# Reading an Antibody Interface, One Swap at a Time

The target is a ribosomal protein L7Ae-like RNA K-turn-binding protein from Bacillota.

Target sequence: MNNKIYSMIGIANKGGKVAIGYDVTCLNIEKNKSVLVLIAADASEKTKKNILYVCDKFNCKHIEYGEKELLGKFLGRKMVSVLSVNDENIASYLLNNL

Starting design, an antibody Fv with heavy chain (H:) and light chain (L:), each numbered sequentially from its first residue: VH: QVQLQESGPGLVEPSGTLSLTCAVSGGSITDSTKWTWVRQTPGTGLEWIGEIFPNGSTNYNPSLKSRVTISVDKSKNQFSLKLSSVIAADTAAYYCARLDLAEDFGYYWGQGTLVTVSS VL: DIQMTQSPSSLSASVGDRVSITCRASQNIGDLLNWYQQKPGKAPKLLINAGNTLQSGVPSRVSGSGSGTDFTLTISSLQSEDFATYYCQQLFSIPYTFGQGTKVEIK

Structure prediction before any mutation:
């Protein structure tokens, strides 16, 4: 488990640089606010298919990472399947630490 | 190896516009790097002014935002700084720099150029 | 704005001494912190990125540690080329603010 990734997501969320959830992530993709979309590896196939369609349509970078319960833990939620990273430095940090 | 060279007038009159250019050599300004201006005075130390992406998007220090314009000229492989309505406190060494998001996450600086605001 | 506070503002030391410089951020920045060395008349030079990653060509006596709000730059055995001013910089939120600097002088 890479605690650097989960920890930075939590810090970035407290800093207002992350948007949590499917609907708000789609909105941020469509408004060109999203720099990187993170999808939990254990998200449902329907969730993955739908979010990847939106990412591809708007040329938004995306990765699959982590588990929805563990992402939830670091974000103060029960579970998180999809989130949007809205900051270039944070997105680059996450990608460099995979 | 990418190199950065600042150029522009070293003396600017009060209320005028400070205008500097940073020439990029040994690499392309269209790479995925951010291009940055920073200034330094003995009194205020190092101060981040702003940044520009190759696509023209900018972020500015809120304290300077009303007076700052950073631009990129892809055809000349350079980017520029304009600071309007200058005052004596804008006297500083001005540095251009690049930030490599893919590797070091650190600033690599040009040589710097002194700009004095004086009548 | 995130304030970056360095301590001490200056120090005097001899060749061979161990010195430490601290940098405190006013909020959690993870490990998005760089350290720079600057000599008179020169541009700053990157030493450490991401809190502890040593740049190519920087001697191993230089190290960085910390995360969150408290960071330390350590030079384990000062050499003559280490007398300079050192700055930290956070890269978490714009404006990407610098510490006020720590001048390391020869005694």
């Amino acid at each position: 488990m890479n605690n650097k990734i989960y920890s930075m997501i939590g810090i970035a969320n407290k800093g207002g640089k992350v948007a949590i959830g499917y609907d708000v992530t789609c909105l941020n993709i469509e408004k060109n606010k999203s720099v990187l979309v993170l999808i939990a590896a254990d998200a449902s196939e329907k969730t993955k298919k739908n979010i990847l369609y939106v990412c591809d349509k708007f040329n938004c970078k995306h990765i699959e990472y982590g588990e929805k319960e563990l992402l939830g833990k670091f974000l103060g939620r029960k579970m998180v399947s999809v989130l949007s990273v809205n900051d270039e430095n944070i997105a680059s940090y996450l990608l460099n630490n995979l | 190896q990418v190199q950065l060279q600042e150029s522009g007038p070293g003396l600017v009159e009060p209320s005028g516009t400070l205008s500097l250019t940073c020439a990029v050599s040994g690499g392309s300004i269209t790479d995925s790097t951010k291009w940055t201006w920073v200034r330094q005075t003995p009194g205020t130390g190092l101060e981040w002014i702003g940044e520009i992406f190759p696509n023209g998007s900018t972020n500015y220090n809120p304290s300077l935002k009303s007076r700052v314009t950073i631009s990129v000229d892809k055809s000349k492989n350079q980017f520029s700084l304009k600071l309007s309505s200058v005052i004596a406190a804008d006297t500083a060494a001005y540095y251009c720099a690049r930030l490599d998001l893919a590797e070091d996450f650190g600033y690599y600086w040009g040589q710097g150029t002194l700009v004095t605001v004086s009548s | 704005d995130i304030q970056m506070t360095q301590s001490p503002s200056s120090l005097s030391a001899s060749v061979g001494d161990r010195v430490s410089i601290t940098c405190r951020a006013s909020q959690n920045i993870g490990d998005l912190l760089n350290w720079y060395q600057q000599k008179p008349g020169k541009a700053p030079k990157l030493l450490i990125n991401a809190g502890n990653t040593l740049q190519s060509g920087v001697p191993s006596r230089v190290s960085g540690s910390g995360s969150g709000t408290d960071f330390t730059l350590t030079i384990s055995s000062l050499q003559s080329e280490d007398f300079a001013t050192y700055y930290c910089q956070q890269l978490f939120s714009i404006p990407y603010t610098f510490g006020q600097g720590t001048k390391v002088e020869i005694k």

Every structure and every binding outcome here was computed by a model that scores interfaces; nothing was measured.

## CDR-H2 and CDR-L3

The first mutant carries H:N55D, in the second heavy-chain loop. Predicted consequence of H:N55D: strongly weakened binding. The baseline, our name for the best design so far, remains the starting design. There, H:N55 has no steady contact with the target, and the mutant has no pose reliable enough to read contacts from. One possible reason is charge: the swap adds a negative charge to a loop whose H:F53 packs against the target's acidic E88. The contacts cannot confirm it.

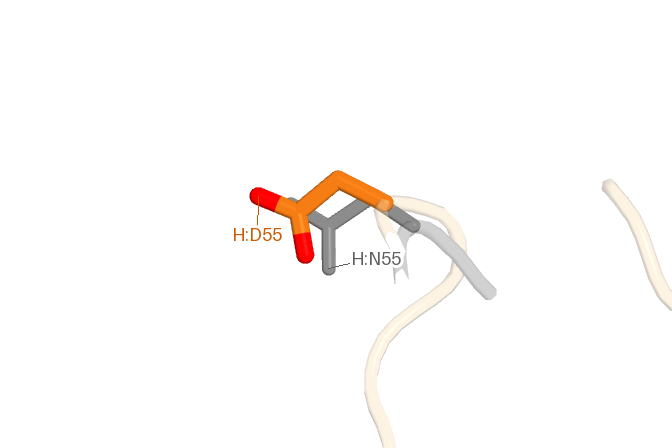
Close-up of H:N55D, with the old side chain in gray and the new one in orange; target residues would be blue, but none is close enough to be drawn. Here and below, any dashes link polar atoms that lie close in one sampled model; the text follows the consensus of the predictions, so the two can differ.

Next comes L:F92L, in the third light-chain loop. Regarding the target, this mutant is predicted to be a far worse binder than the baseline, which stays in place. In the baseline, L:F92 packs on target residues I11, A12, K17 and I90, a mostly greasy patch. The model gives no trustworthy pose for L92, so its contacts are unknown. Leucine is also hydrophobic, but it is smaller and has no aromatic ring, so it probably covers this patch less well.

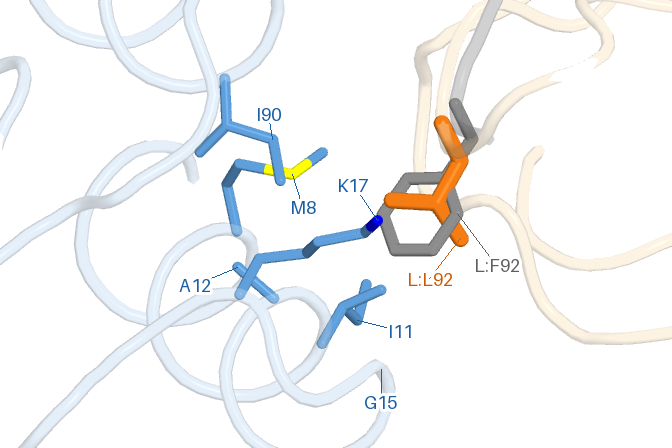
Close-up of L:F92L near target residues M8, I11, A12, G15, K17 and I90.

## CDR-H3

The next swap is H:D104N, in the third heavy-chain loop. If you make H:D104N in this binder, predicted binding to the target goes up, so N104 is carried forward into a new baseline. Neither the old aspartate nor the new asparagine makes a steady contact with the target, so the contacts don't explain the gain. The two side chains are nearly the same size, and the clear difference is the loss of a negative charge, which may be what helps.

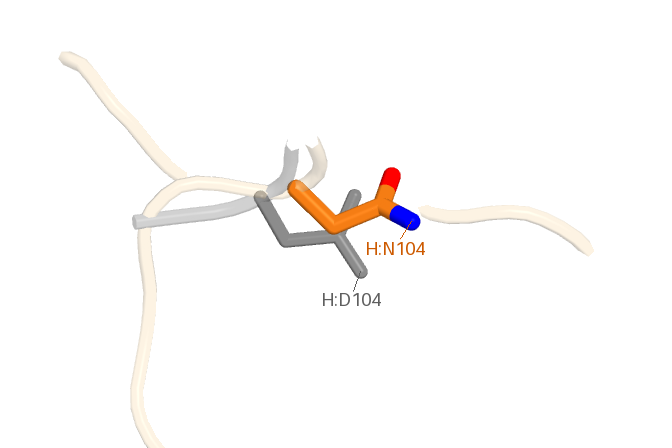
Close-up of H:D104N, with no target residue close enough to be drawn.

One position along is H:F105N. The computed binding call for H:F105N against the target is a large loss, and the baseline keeps F105. That phenylalanine packs on the target's N89 and Y93. Asparagine instead forms a hydrogen bond to S92. Elsewhere, H:L101 no longer packs on S92, and L:D31 loses its salt bridge (a pairing of opposite charges) with K4. A single new hydrogen bond probably cannot repay the lost hydrophobic packing and the lost charge pair.

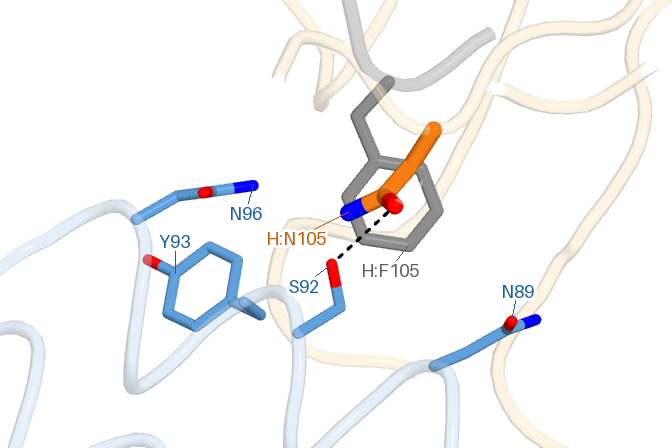
Close-up of H:F105N near target residues N89, S92, Y93 and N96.

## Light-chain loops and their CDR-H3 neighbors

This mutant pairs L:I29P in the first light-chain loop with L:F92Y in the third. Predicted consequence of L:I29P + L:F92Y: weakened binding, so neither swap is kept. Residue 29 sits only at the edge of M8, before and after. Y92 still packs on I11, K17 and I90, but no longer on A12. Its side chain gains a hydrogen bond to the backbone of I11, and its own backbone gains one to K17. L:L32 also picks up packing on N89. Against that, L:D31 loses its salt bridge with K4, and L:S93 its hydrogen bond to K17. The missing charge pair is a plausible cost, but the two swaps can't be separated.

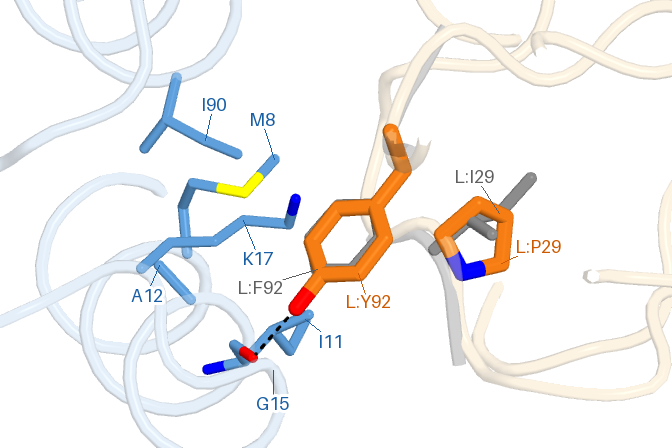
Close-up of L:I29P + L:F92Y near target residues M8, I11, A12, G15, K17 and I90.

The next pair is H:F105L + L:D31E. Regarding the target, this mutant is predicted to be a better binder than the baseline, and both swaps are carried forward. L105 packs on N89 and S92, where F105 packed on N89 and Y93. E31 keeps the salt bridge with K4 and the hydrogen bond to Y93, and now packs on K4 as well as Y93. Around them, H:N104 starts packing on N96, L:L32 reaches I90, and the backbone hydrogen bond of H:L101 moves from N96 to S92. L:S93 loses its bond to K17. Glutamate has the same charge as aspartate on a longer side chain, which may suit K4, though neither swap can claim the gain alone.

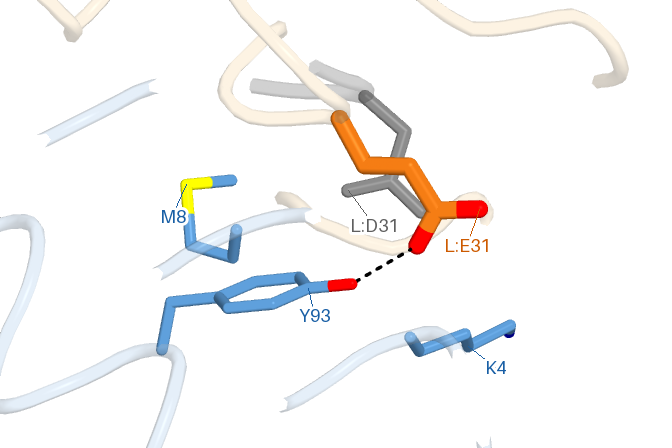
Close-up of L:D31E near target residues K4, M8 and Y93.

H:N104L + L:G51A comes next, the second swap lying in the second light-chain loop. If you make both in this binder, predicted binding to the target stays about where it is, and the baseline is unchanged. L104 packs on Y93 as well as N96. G51 sat at the fringe of Y93, and A51 has no steady contact. L:S93 regains its hydrogen bond to K17, while H:L101 stops packing on S92 and L:L32 on I90. These gains and losses may roughly cancel.

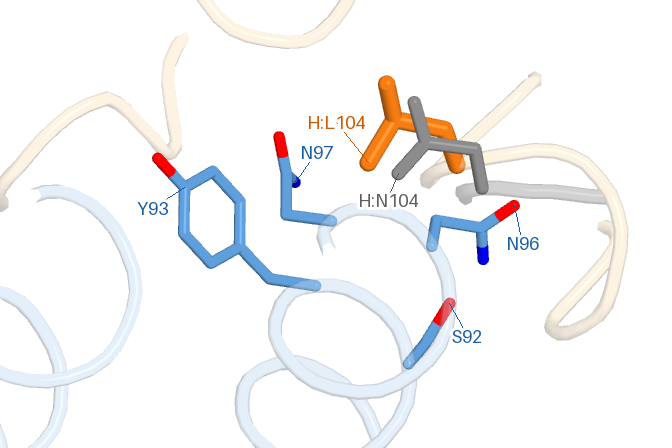
Close-up of H:N104L near target residues S92, Y93, N96 and N97.

Now consider H:L99R + L:G30F. The computed binding call for this pair against the target is a large loss, so the baseline stands. In it, H:L99 only brushes N89, and L:G30 lies at the margin of M8 and I11. The mutant yields no dependable pose, so there are no new contacts to compare. Both replacements are bulkier, and arginine adds a positive charge. Either might disturb the fit, and the result doesn't say which.

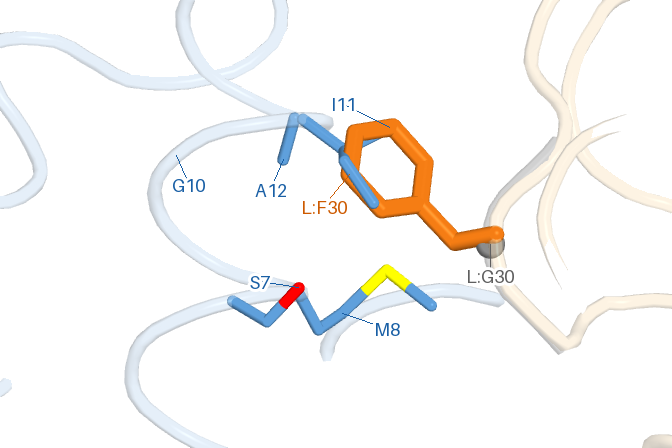
Close-up of L:G30F, with the mutant laid onto the earlier design's pose, near target residues S7, M8, G10, I11 and A12.

## CDR-H3 and CDR-L3 around N89

Back at heavy position 105, the swap is H:L105V. Predicted consequence of H:L105V: essentially preserved binding, with no change of baseline. L105 packs on N89 and S92, while V105 keeps only N89. In partial exchange, the backbone of H:N104 forms a hydrogen bond to S92. Valine is smaller but still hydrophobic, which probably explains why so little is lost.

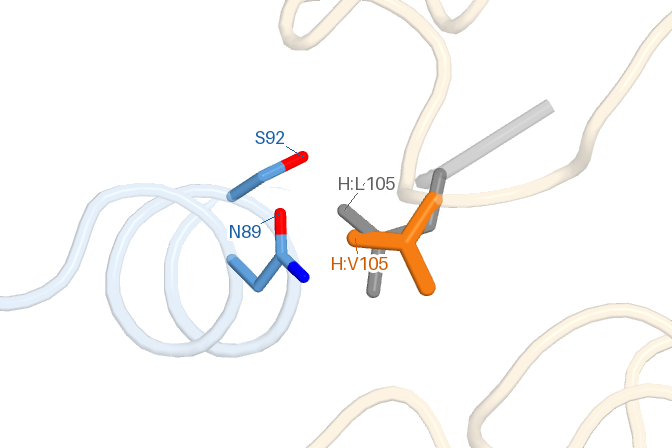
Close-up of H:L105V near target residues N89 and S92.

L:L91R changes a residue whose backbone hydrogen-bonds to N89. Regarding the target, the L:L91R mutant is predicted to be a far worse binder than the baseline, which keeps L91. The backbone bond survives, and the arginine side chain adds its own hydrogen bond to N89. H:K34 also gains packing and a salt bridge with E88. However, the binder's H:E51 now lies close to E88, negative beside negative, while H:N104 loses its packing on N96 and H:L105 its packing on S92. That repulsion and lost packing may outweigh the new polar contacts.

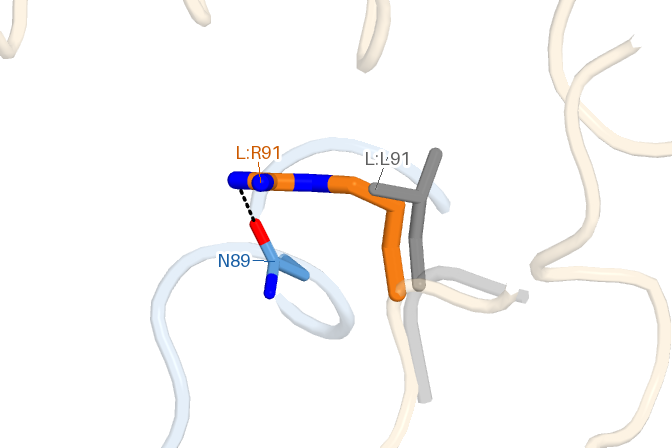
Close-up of L:L91R near target residue N89.

H:L105Y puts a large aromatic residue at position 105. If you make H:L105Y in this binder, predicted binding to the target goes down a long way, and L105 stays. Y105 packs on Y93 and gives up both N89 and S92. L:S93 gains a hydrogen bond to K17, but H:N104 loses its packing on N96, and L:F92 loses its backbone hydrogen bond to K17. Phenylalanine served here in earlier baselines, so a ring alone is not the problem; tyrosine's added hydroxyl may fit this spot poorly.

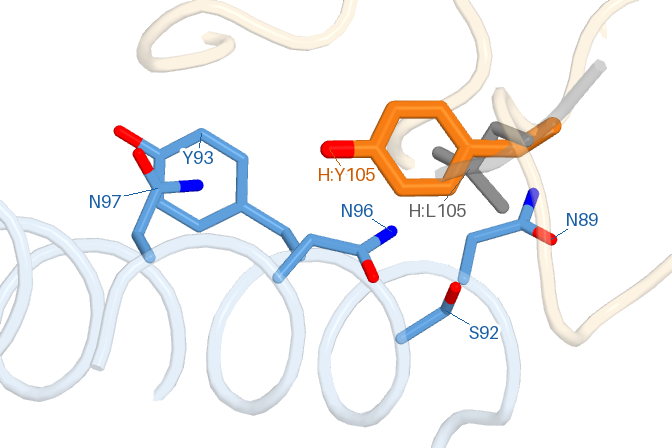
Close-up of H:L105Y near target residues N89, S92, Y93, N96 and N97.

## CDR-L2, CDR-L1 and CDR-H2

L:G51Y replaces the smallest residue with a large one. The computed binding call for L:G51Y against the target is a loss, and the baseline retains glycine. G51 has a marginal contact with Y93; Y51 has an equally marginal one with K4. L:S93 gains a hydrogen bond to K17, while H:L105 loses its packing on S92. The added bulk seems to earn almost nothing directly.

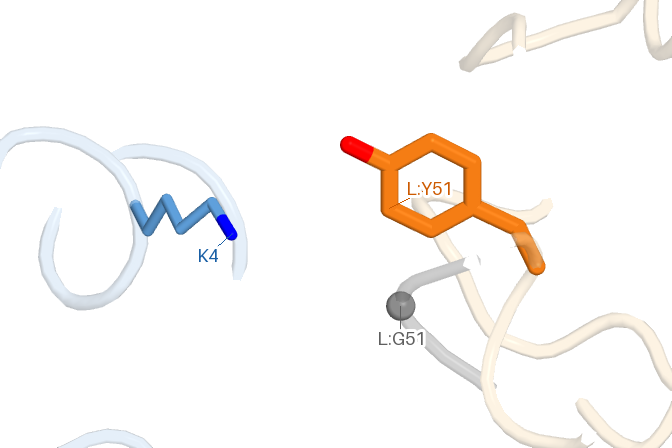
Close-up of L:G51Y, with the old binder laid onto the new pose, near target residue K4.

The next mutant is H:L101Y + L:N28M. Predicted consequence of the pair: weakened binding, so neither is adopted. At the swapped positions the contacts are the same as before: residue 101 packs on E88 and S92 with a backbone hydrogen bond to S92, and residue 28 packs on I11. The changes lie elsewhere. L:S93 gains its bond to K17, but H:N104 loses N96, L:L32 loses I90, and L:F92 loses its backbone bond to K17. These indirect losses may account for the drop, but they don't show which swap is responsible.

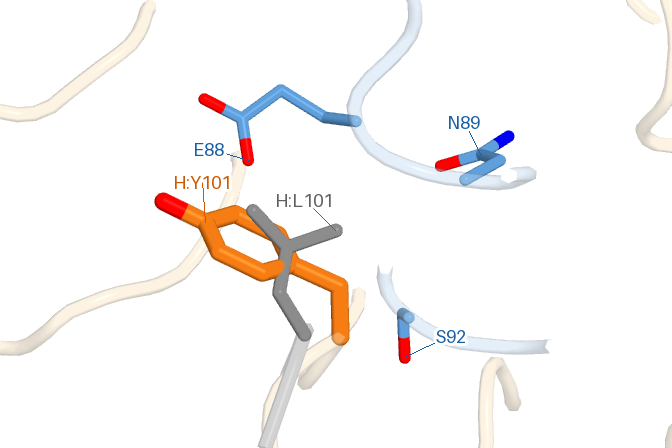
Close-up of H:L101Y near target residues E88, N89 and S92.

H:F53R + H:L105T alters two heavy-chain loops. Regarding the target, this mutant is predicted to be about as good a binder as the baseline, which is left as it was. F53 packs on E88; R53 forms a salt bridge with it. T105 only grazes N89 and S92, where leucine packed firmly. H:K34 gains packing and a salt bridge with E88, and H:N104 loses N96. The new opposite-charge pairs probably offset the thinner packing.

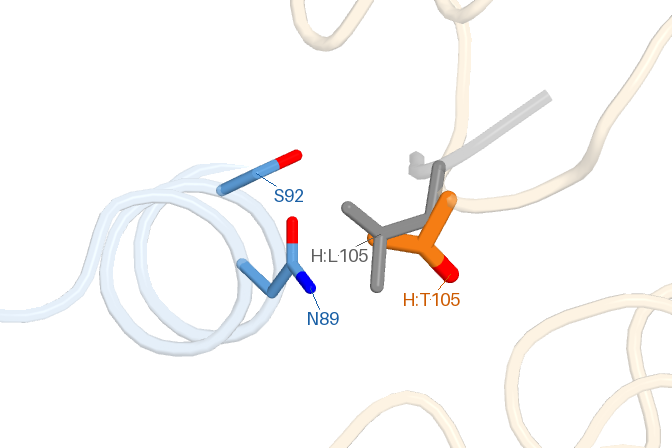
Close-up of H:L105T near target residues N89 and S92.

H:F53N + L:N28Y revisits two of these positions. If you make both in this binder, predicted binding to the target goes down, and neither is carried forward. N53 still packs on E88, and Y28 still packs on I11. The only listed loss is the packing of L:F92 on G15, so the contacts explain little. Asparagine does lack both the ring of phenylalanine and the charge of arginine, which may matter beside E88.

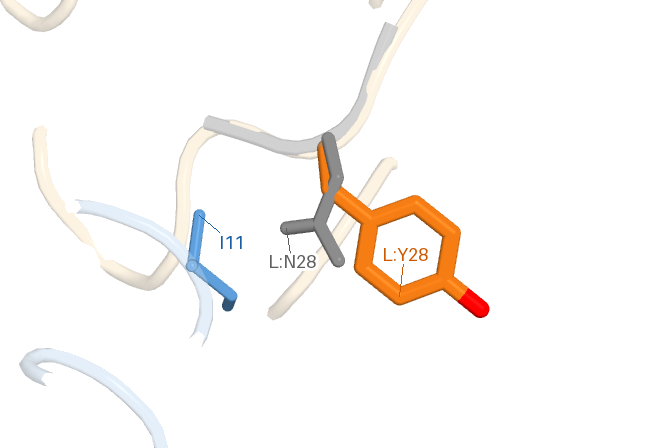
Close-up of L:N28Y near target residue I11.

Last is L:G51E + L:F92M. The computed binding call for this pair against the target is a large loss. E51 has no steady contact. M92 packs on I11 and I90 and keeps its backbone hydrogen bond to K17, but loses the packing on A12, G15 and K17 that F92 provides. L:L32 also lets go of I90. Methionine is greasy but not aromatic, so it probably covers the patch less fully, although L:G51E may share the blame.

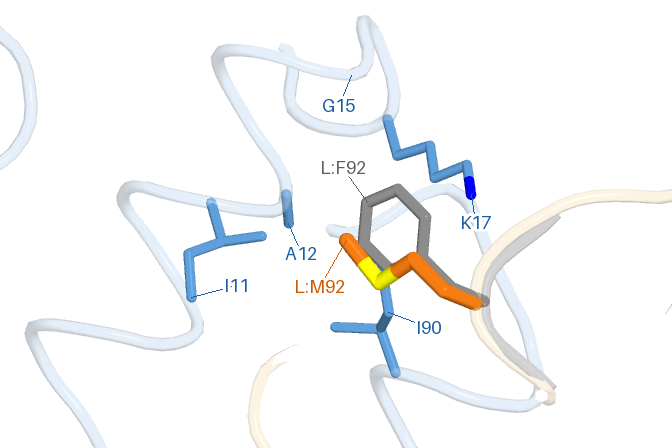
Close-up of L:F92M near target residues I11, A12, G15, K17 and I90.

The overall best is therefore the H:F105L + L:D31E mutant, which also carries H:D104N. It is predicted to bind far better than the starting design.

Best design, heavy and light chains: VH: QVQLQESGPGLVEPSGTLSLTCAVSGGSITDSTKWTWVRQTPGTGLEWIGEIFPNGSTNYNPSLKSRVTISVDKSKNQFSLKLSSVIAADTAAYYCARLDLAENLGYYWGQGTLVTVSS VL: DIQMTQSPSSLSASVGDRVSITCRASQNIGELLNWYQQKPGKAPKLLINAGNTLQSGVPSRVSGSGSGTDFTLTISSLQSEDFATYYCQQLFSIPYTFGQGTKVEIK

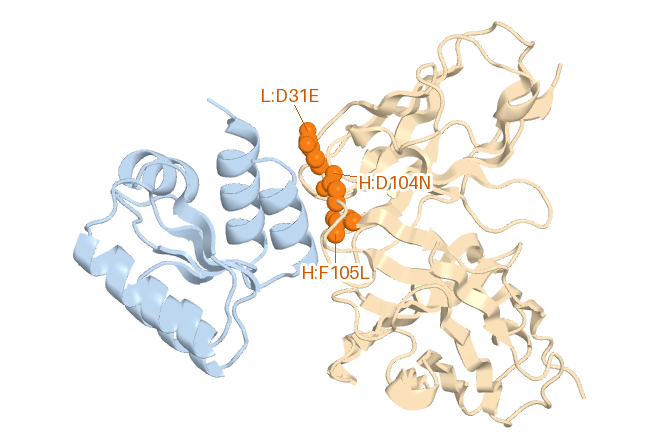
The whole final complex, with the target in pale blue, the binder in pale orange, and the side chains that differ from the start shown as orange spheres.

## What this target wants from a binder

The predictions favor a phenylalanine at L:92, over the patch formed by I11, A12, G15, K17 and I90. Leucine fares far worse there, and the mutants carrying tyrosine or methionine also lose, though each had a second swap.

At H:105, beside N89 and S92, they favor a modest hydrophobic side chain. Leucine and valine come out about equal, and threonine holds up alongside H:F53R. Asparagine and tyrosine are best avoided.

At L:31, an acidic residue suits the target's K4. Glutamate is in the best design, but it arrived together with H:F105L, so its own share is unknown. At H:104, asparagine is preferred to aspartate, and leucine looks tolerable in company with L:G51A.

Near E88, phenylalanine works at H:53, and arginine appears acceptable alongside H:L105T. Asparagine there is doubtful. Adding a negative charge at H:55 is predicted to be costly.

L:91 should stay leucine rather than arginine, and L:51 should stay small, since tyrosine loses there. Swaps at H:99, H:101, L:28, L:29 and L:30 appeared only in losing pairs, so caution is wiser than a firm rule. The hydrogen bonds from H:K34 and L:Y96 to N89 persist in the best design, but neither residue was ever swapped, so their importance remains untested.